# Binding the helical face of an archaeal HPt domain

A methionine just past the end of a helix was the most distinctive residue of this site, lying against side chains from both the first and third helices of the binder. The target was an HPt domain-containing protein from Archaea, and the starting design was a 66-residue minibinder. All structures here were computed, so every effect on binding is a prediction and not a measurement.

Target sequence: MSDEFIKVSTQEINEEIALIKKILESCNTDSDISKNSQDIEGHIHKIKGLAPMMGKPGIGEIAALNDTLLNHIMEGQNMEGILTILTESTVFMTNSMNGHEQNTNELKQKMETNYSKYLD

Starting binder: SIIEELLELFLYALEVNGIEFKYIDLDKFADELREAVEGKDLTKEQSYRIFFKQFRKFLYIAFRKQ

Folding the sequences together gives this model.
């Protein structure tokens, strides 16, 4: 994997994370996530596909769970606590991209516990 | 060539995402990639950004669960 490819793909992931954060800053309730779910899912989906190529499978796993939840939200499901979950997810991704070790299993288990009906 | 490099990256991307080749129209991906980059005076960065755009498009289709 070339240094230039790593540089460009890092920029791509960070740009998508920043766009999600911007949307979340405009959200005050879980229903605001429902209103923005298509835009957020678009960014999450891009991160899901790219993170494994960067050696960031933990980001990929979190993005995949976020994507599944967002798809259900776009189909009309209501998910209590989703604003908090997506906010925690973007913090996880940001810290991981900055080289800070993150506990992927802790956040993954939180989502699986809260939303098991949608994630199995 | 840059096209060959991008096609190799695509195959790697499929592997790390666990996508079987039968769910991907590789000839269509290659044709669209050539149309976007061949004969153009692009930097490596521009070429990689085009690759990511095409890759995400095809990956979205392949990741769909039915």
């Amino acid at each position: 994997m070339s240094d230039e490819f790593i540089k460009v793909s890092t920029q791509e992931i960070n740009e998508e994370i920043a766009l999600i954060k911007k949307i979340l800053e405009s959200c005050n309730t879980d229903s605001d996530i429902s209103k923005n779910s298509q835009d957020i899912e678009g960014h999450i989906h891009k991160i899901k596909g790219l993170a494994p190529m960067m050696g960031k499978p933990g980001i990929g796993e979190i993005a995949a769970l976020n994507d599944t939840l967002l798809n259900h939200i776009m189909e009309g499901q209501n998910m209590e606590g989703i604003l908090t979950i997506l906010t925690e997810s973007t913090v996880f991704m940001t810290n991981s991209m900055n080289g800070h070790e993150q506990n992927t299993n802790e956040l993954k288990q939180k989502m699986e516990t809260n939303y098991s009906k949608y994630l199995d | 060539s840059i096209i060959e490099e991008l096609l190799e990256l695509f195959l790697y991307a499929l592997e790390v995402n666990g996508i079987e080749f039968k769910y991907i129209d590789l000839d269509k991906f290659a044709d669209e990639l050539r149309e976007a980059v061949e004969g153009k005076d692009l930097t490596k960065e521009q070429s990689y950004r085009i690759f990511f755009k095409q890759f995400r498009k095809f990956l979205y289709i392949a990741f769909r669960k039915q």

That methionine, Met53, formed a largely nonpolar surface with the target's Met1, Phe5, Val8, Gly49, Leu50 and Pro52. Beside it lay acidic residues, including Glu12, Glu15 and Glu41, and a stretch carrying His45, Lys46 and Lys48. Each candidate made a single replacement in the incumbent, the best design up to that point.

## Around the target's Phe5 and Met53

The first candidate carried Y48M in helix 3, where the binder's Tyr48 hydrogen-bonded to the target's Ser2 and rested against Glu4, Phe5 and Val8. Computed binding went down. No reliable bound arrangement emerged, possibly because methionine offered neither the hydroxyl for Ser2 nor a broad ring to cover the neighbouring residues.

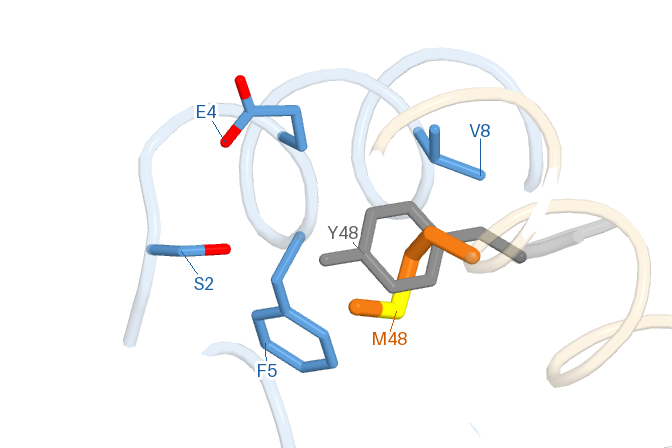
Y48M, with the old side chain in gray, the new one in orange and the target's Ser2, Glu4, Phe5 and Val8 in blue. Dashes in these pictures mark polar contacts in a single prediction; the discussion ignores those that don't recur across predictions.

One turn along the helix, F51Q replaced a binder phenylalanine that touched the target's Phe5. By the model, this candidate was less likely to bind than the starting design. Its placement was uncertain, but a polar amide would plausibly be a poor substitute for a ring beside Phe5.

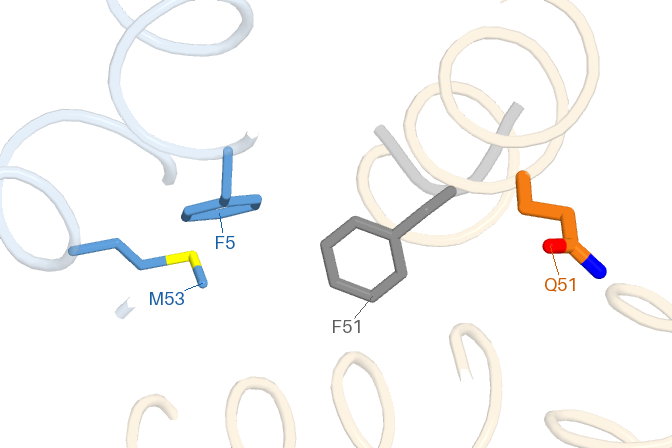
F51Q laid onto the earlier design's pose, with the target's Phe5 and Met53.

In helix 1, A13W put tryptophan where the binder's small Ala13 met the target's Met53. Computed binding fell, and the model could not settle on a complex. There may have been too little room between the two proteins for an indole ring.

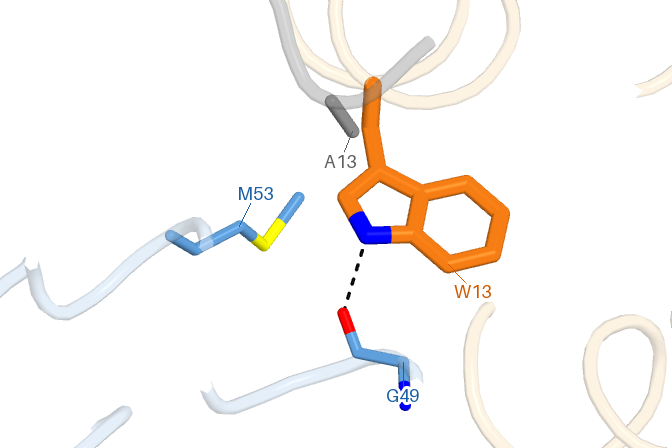
A13W beside the target's Gly49 and Met53.

F51V exchanged the binder's Phe51, the ring against the target's Phe5, for a short branched side chain. The model made this candidate less likely to bind, so the starting design remained the incumbent. No dependable pose was found. Since nonpolar valine lost ground as glutamine had, the position probably needed the ring's reach or shape as well as its hydrophobicity.

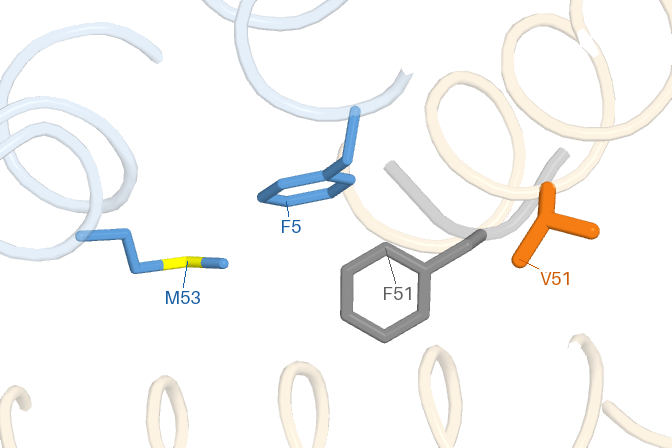
F51V with the target's Phe5 and Met53.

## The His45 flank and the centre of the site

Y60R changed a tyrosine late in the binder's helix 3 that leaned on the target's His45. Computed binding rose sharply, and this candidate became the incumbent. Arg60 kept the His45 contact and added a salt bridge to the target's Glu41, the likeliest source of the gain. Elsewhere, the binder's Leu9 reached the target's Met53 and its Arg56 gained a backbone hydrogen bond with His45, while its Arg49 lost a hydrogen bond to the target's Gln11.

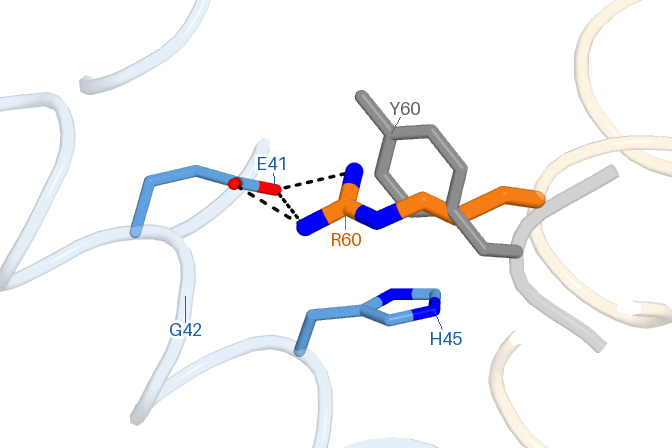
Y60R with the target's Glu41, Gly42 and His45.

N17Q lengthened the binder's Asn17, a helix 1 residue that lay against the target's Gly49 and hydrogen-bonded to its backbone. The candidate was far less likely to bind than the new incumbent, by the model, and had no trustworthy pose. The amide was unchanged, which suggested that the extra methylene carried it out of position for the backbone bond.

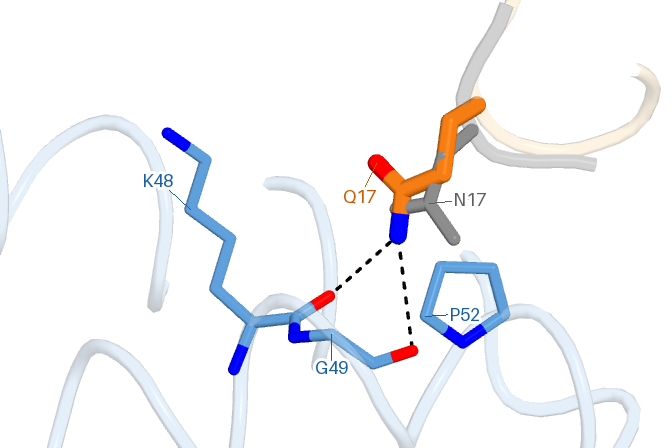
N17Q near the target's Lys48, Gly49 and Pro52.

At the centre of the interface, F52W enlarged the binder's Phe52, which sat among the target's Phe5, Val8, Ser9, Glu12 and Leu50. Computed binding dropped steeply. Trp52 kept Phe5 and Leu50, reached Met53 and hydrogen-bonded to Ser9, but gave up Val8 and Glu12. Although the binder's Arg49 regained its bond to Gln11, its Leu9 and Phe51 lost the target's Met53, and its Phe55 lost Gly49. The larger ring seemed to disturb more packing than the new hydrogen bonds could repay.

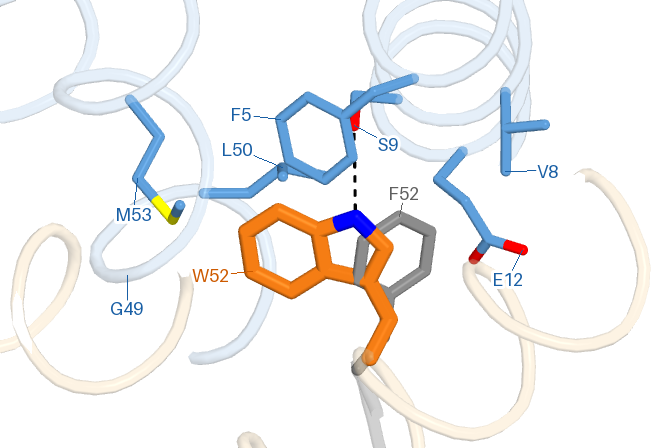
F52W among the target's Phe5, Val8, Ser9, Glu12, Leu50 and Met53.

A13V added two methyl groups to the binder's Ala13, next to the target's Met53. The model judged it much less likely to bind and could not place it with confidence. Even modest bulk appeared to crowd this spot, and valine's weaker preference for helices may have added to the cost.

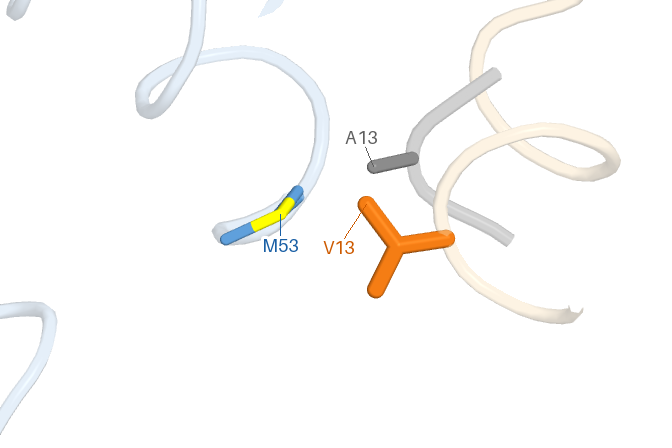
A13V next to the target's Met53.

R60L put leucine in place of the binder's Arg60, which paired with the target's Glu41 and lay along His45. Computed binding went far down, leaving no well-defined complex. Leucine could offer a nonpolar surface to the histidine but no charge to the glutamate, consistent with the salt bridge being important.

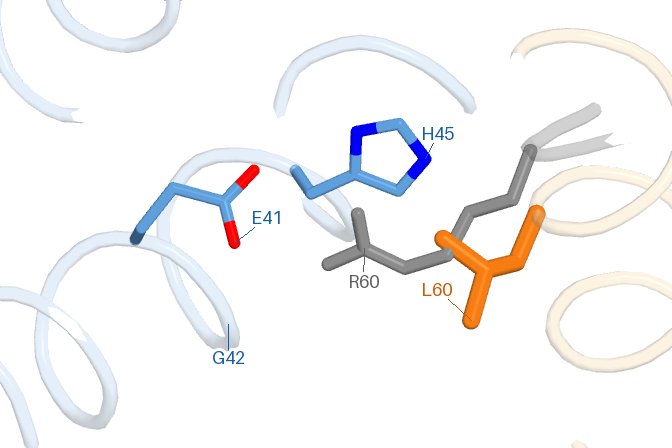
R60L with the target's Glu41, Gly42 and His45.

Near the binder's C-terminus, F63Q replaced a ring that rested on the target's Lys48 in the incumbent. This candidate was less likely to bind, by the model. Gln63 formed a hydrogen bond to Lys48, while the binder's Phe51 lost touch with the target's Phe5. An exposed hydrogen bond competes with water, and this one was probably worth less than a ring against the lysine's hydrocarbon stem.

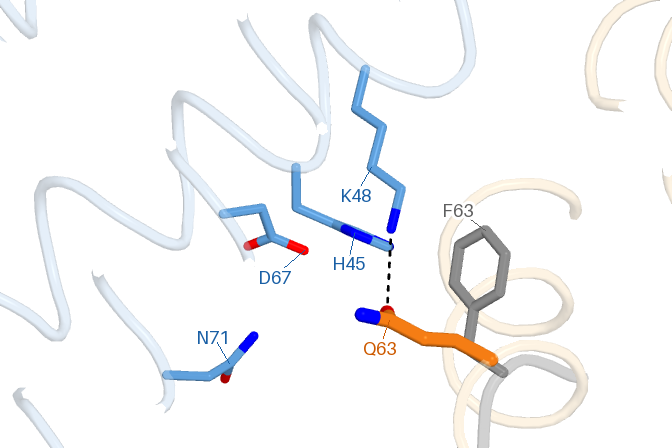
F63Q with the target's His45, Lys48, Asp67 and Asn71.

## The Gly49 to Met53 stretch and the Glu41 edge

Y12R introduced a charge in helix 1, where the binder's Tyr12 lay against the target's Met1 and Met53. Computed binding fell a long way. Arg12 retained only Met1, and the binder's Asn17 no longer packed against the target's Gly49. Aromatic rings pair well with methionine, and a flexible, charged side chain apparently could not span the same surface.

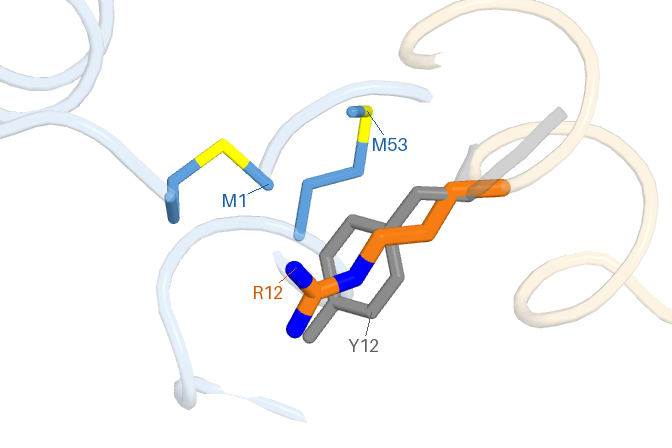
Y12R with the target's Met1 and Met53.

A turn further on, V16E replaced the binder's valine against the target's Pro52 and Met53. The model rated the candidate less likely to bind. Glu16 held Pro52 but lost Met53, and the binder's Asn17 again lost its packing against Gly49. A carboxylate was presumably ill suited to this nonpolar rim.

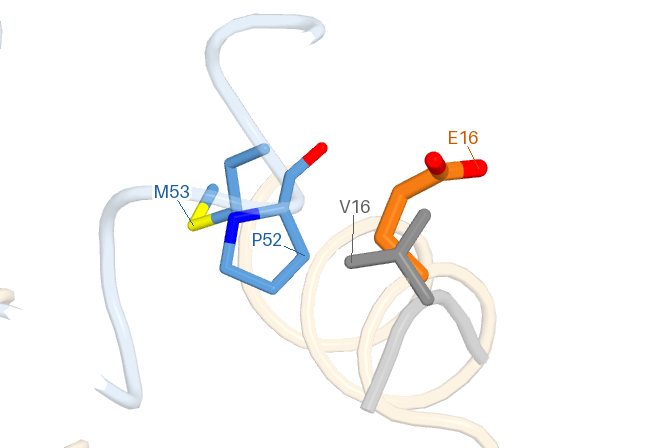
V16E beside the target's Pro52 and Met53.

R60F substituted an aromatic ring for the binder's Arg60, the partner of the target's Glu41 and His45. Computed binding declined sharply, and the pose was unreliable. Tyrosine, leucine and phenylalanine had now all ranked well below arginine, which pointed to charge more than bulk as the useful property here.

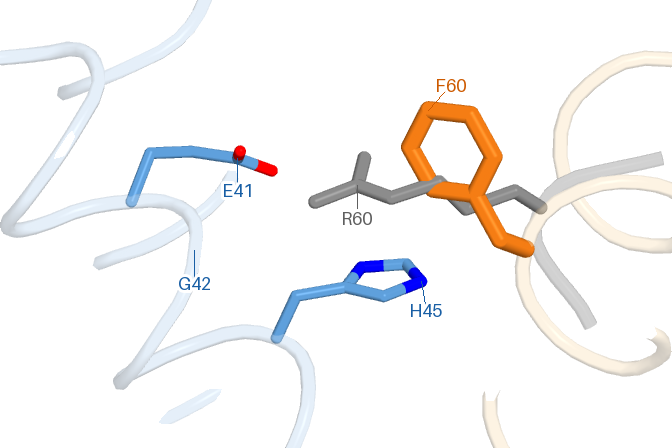
R60F with the target's Glu41, Gly42 and His45.

N17K placed lysine where the binder's Asn17 touched the target's Gly49 and bonded to its backbone. By the model, the candidate was far less likely to bind, with no convincing docked arrangement. Lysine can donate hydrogen bonds, as glutamine can, so both results suggested that asparagine's short reach mattered.

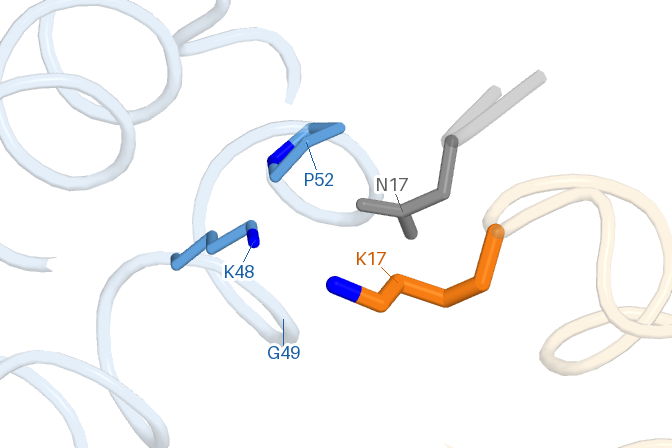
N17K near the target's Lys48, Gly49 and Pro52.

A13G removed the methyl group with which the binder's Ala13 touched the target's Met53. Computed binding went up, and Gly13 joined Arg60 in the incumbent. Glycine only grazed Met53, but the binder's Phe55 now packed against that methionine. Glycine usually costs a helix some stability, so the benefit may have come from letting the surrounding side chains fit more closely.

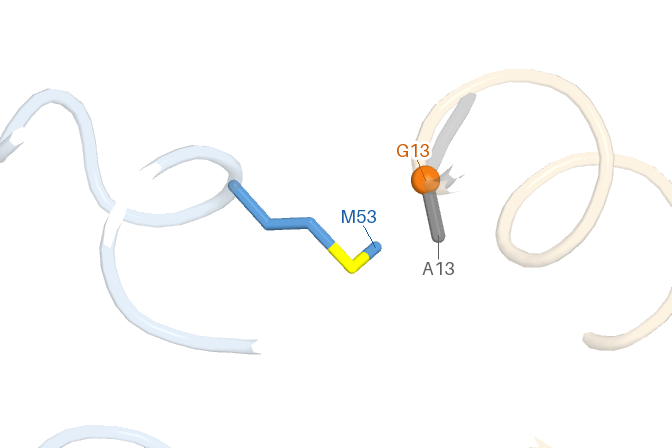
A13G beside the target's Met53.

G13L then put a large aliphatic side chain at the binder's Gly13, which had little contact with the target's Met53. The model found this candidate much less likely to bind. Leu13 met the target's Gly49 and the pose shifted: the binder's Leu9 and Tyr12 left the target's Met1, and its Val16 left Pro52. New contacts formed from the binder's Tyr12 to the Gly49 backbone and from its Glu45 to the target's Glu4 and Lys7. As with tryptophan and valine, bulk here seemed to prevent helix 1 from seating closely.

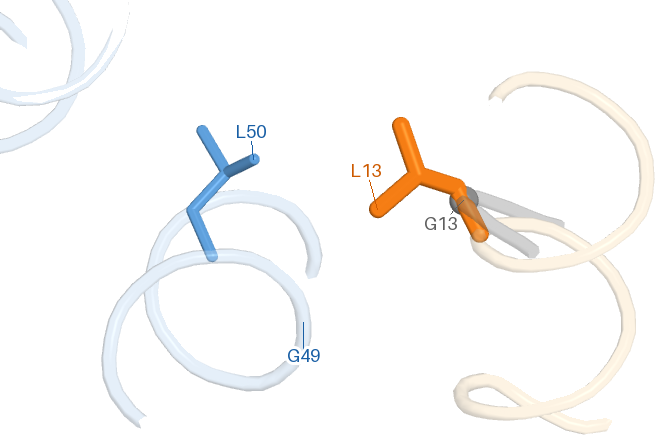
G13L, with the old binder laid onto the new pose, near the target's Gly49 and Leu50.

## Along the target's His45, Lys46 and Lys48

F63W enlarged the binder's Phe63, which in this incumbent touched both His45 and Lys48 of the target. Computed binding rose, and Trp63 was carried forward. Its partners were unchanged, so the contacts alone did not explain the gain. A broader ring may have covered them better at the edge of the site, where there was presumably room for it.

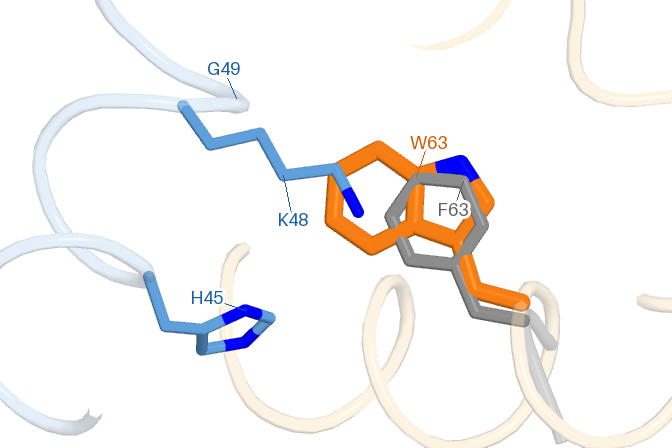
F63W with the target's His45, Lys48 and Gly49.

R56D reversed the charge of the binder's Arg56 in helix 3. That arginine formed a salt bridge with the target's Glu12 and a backbone hydrogen bond with His45, and it lay against His45 and Lys46, close to the lysine's positive charge. The candidate was more likely to bind, by the model, and became the incumbent. Asp56 hydrogen-bonded to His45 and still touched Lys46, though without a salt bridge. Relief from repulsion by Lys46 probably outweighed the loss of the Glu12 pairing.

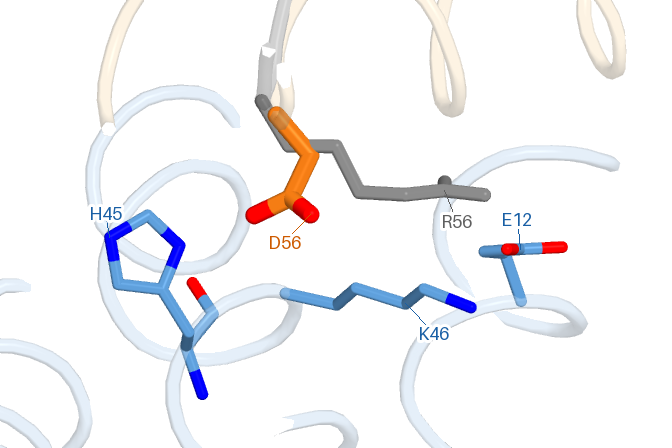
R56D with the target's Glu12, His45 and Lys46.

## The whole interface

The best design overall combined Y60R, A13G, F63W and R56D. By the model, it was far more likely to bind than the starting design, and its interface was predicted with confidence.

Final binder: SIIEELLELFLYGLEVNGIEFKYIDLDKFADELREAVEGKDLTKEQSYRIFFKQFDKFLRIAWRKQ

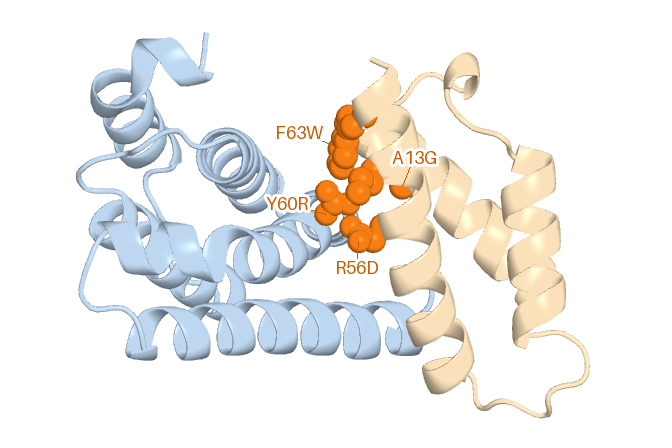
The whole final complex, with the target in pale blue, the binder in pale orange and the side chains that differ from the start as orange spheres.

The predictions favored an aromatic core over the target's Phe5, made of the binder's Tyr48, Phe51 and Phe52, with the tyrosine also bonding to the target's Ser2. Around the target's Met53 they favored a ring at binder position 12, a nonpolar residue at 16 and as little side chain as possible at 13, with asparagine at 17 to meet the Gly49 backbone. The binder's Leu9, Lys44, Glu45, Phe55 and Leu59 also made contact, and its Arg49 paired with the target's Glu12 and Glu15, but these positions were never varied.

On the polar flank, the predictions favored side chains matched to their immediate neighbours: arginine at binder position 60 for the target's Glu41, aspartate over arginine at 56 beside His45 and Lys46, and a broad ring at 63 across His45 and Lys48. The binder replacements to avoid, by the model, were added bulk at 13 or 52, longer side chains at 17, the charged residues tried at 12 and 16, uncharged residues at 60, and loss of the ring at 48, 51 or 63.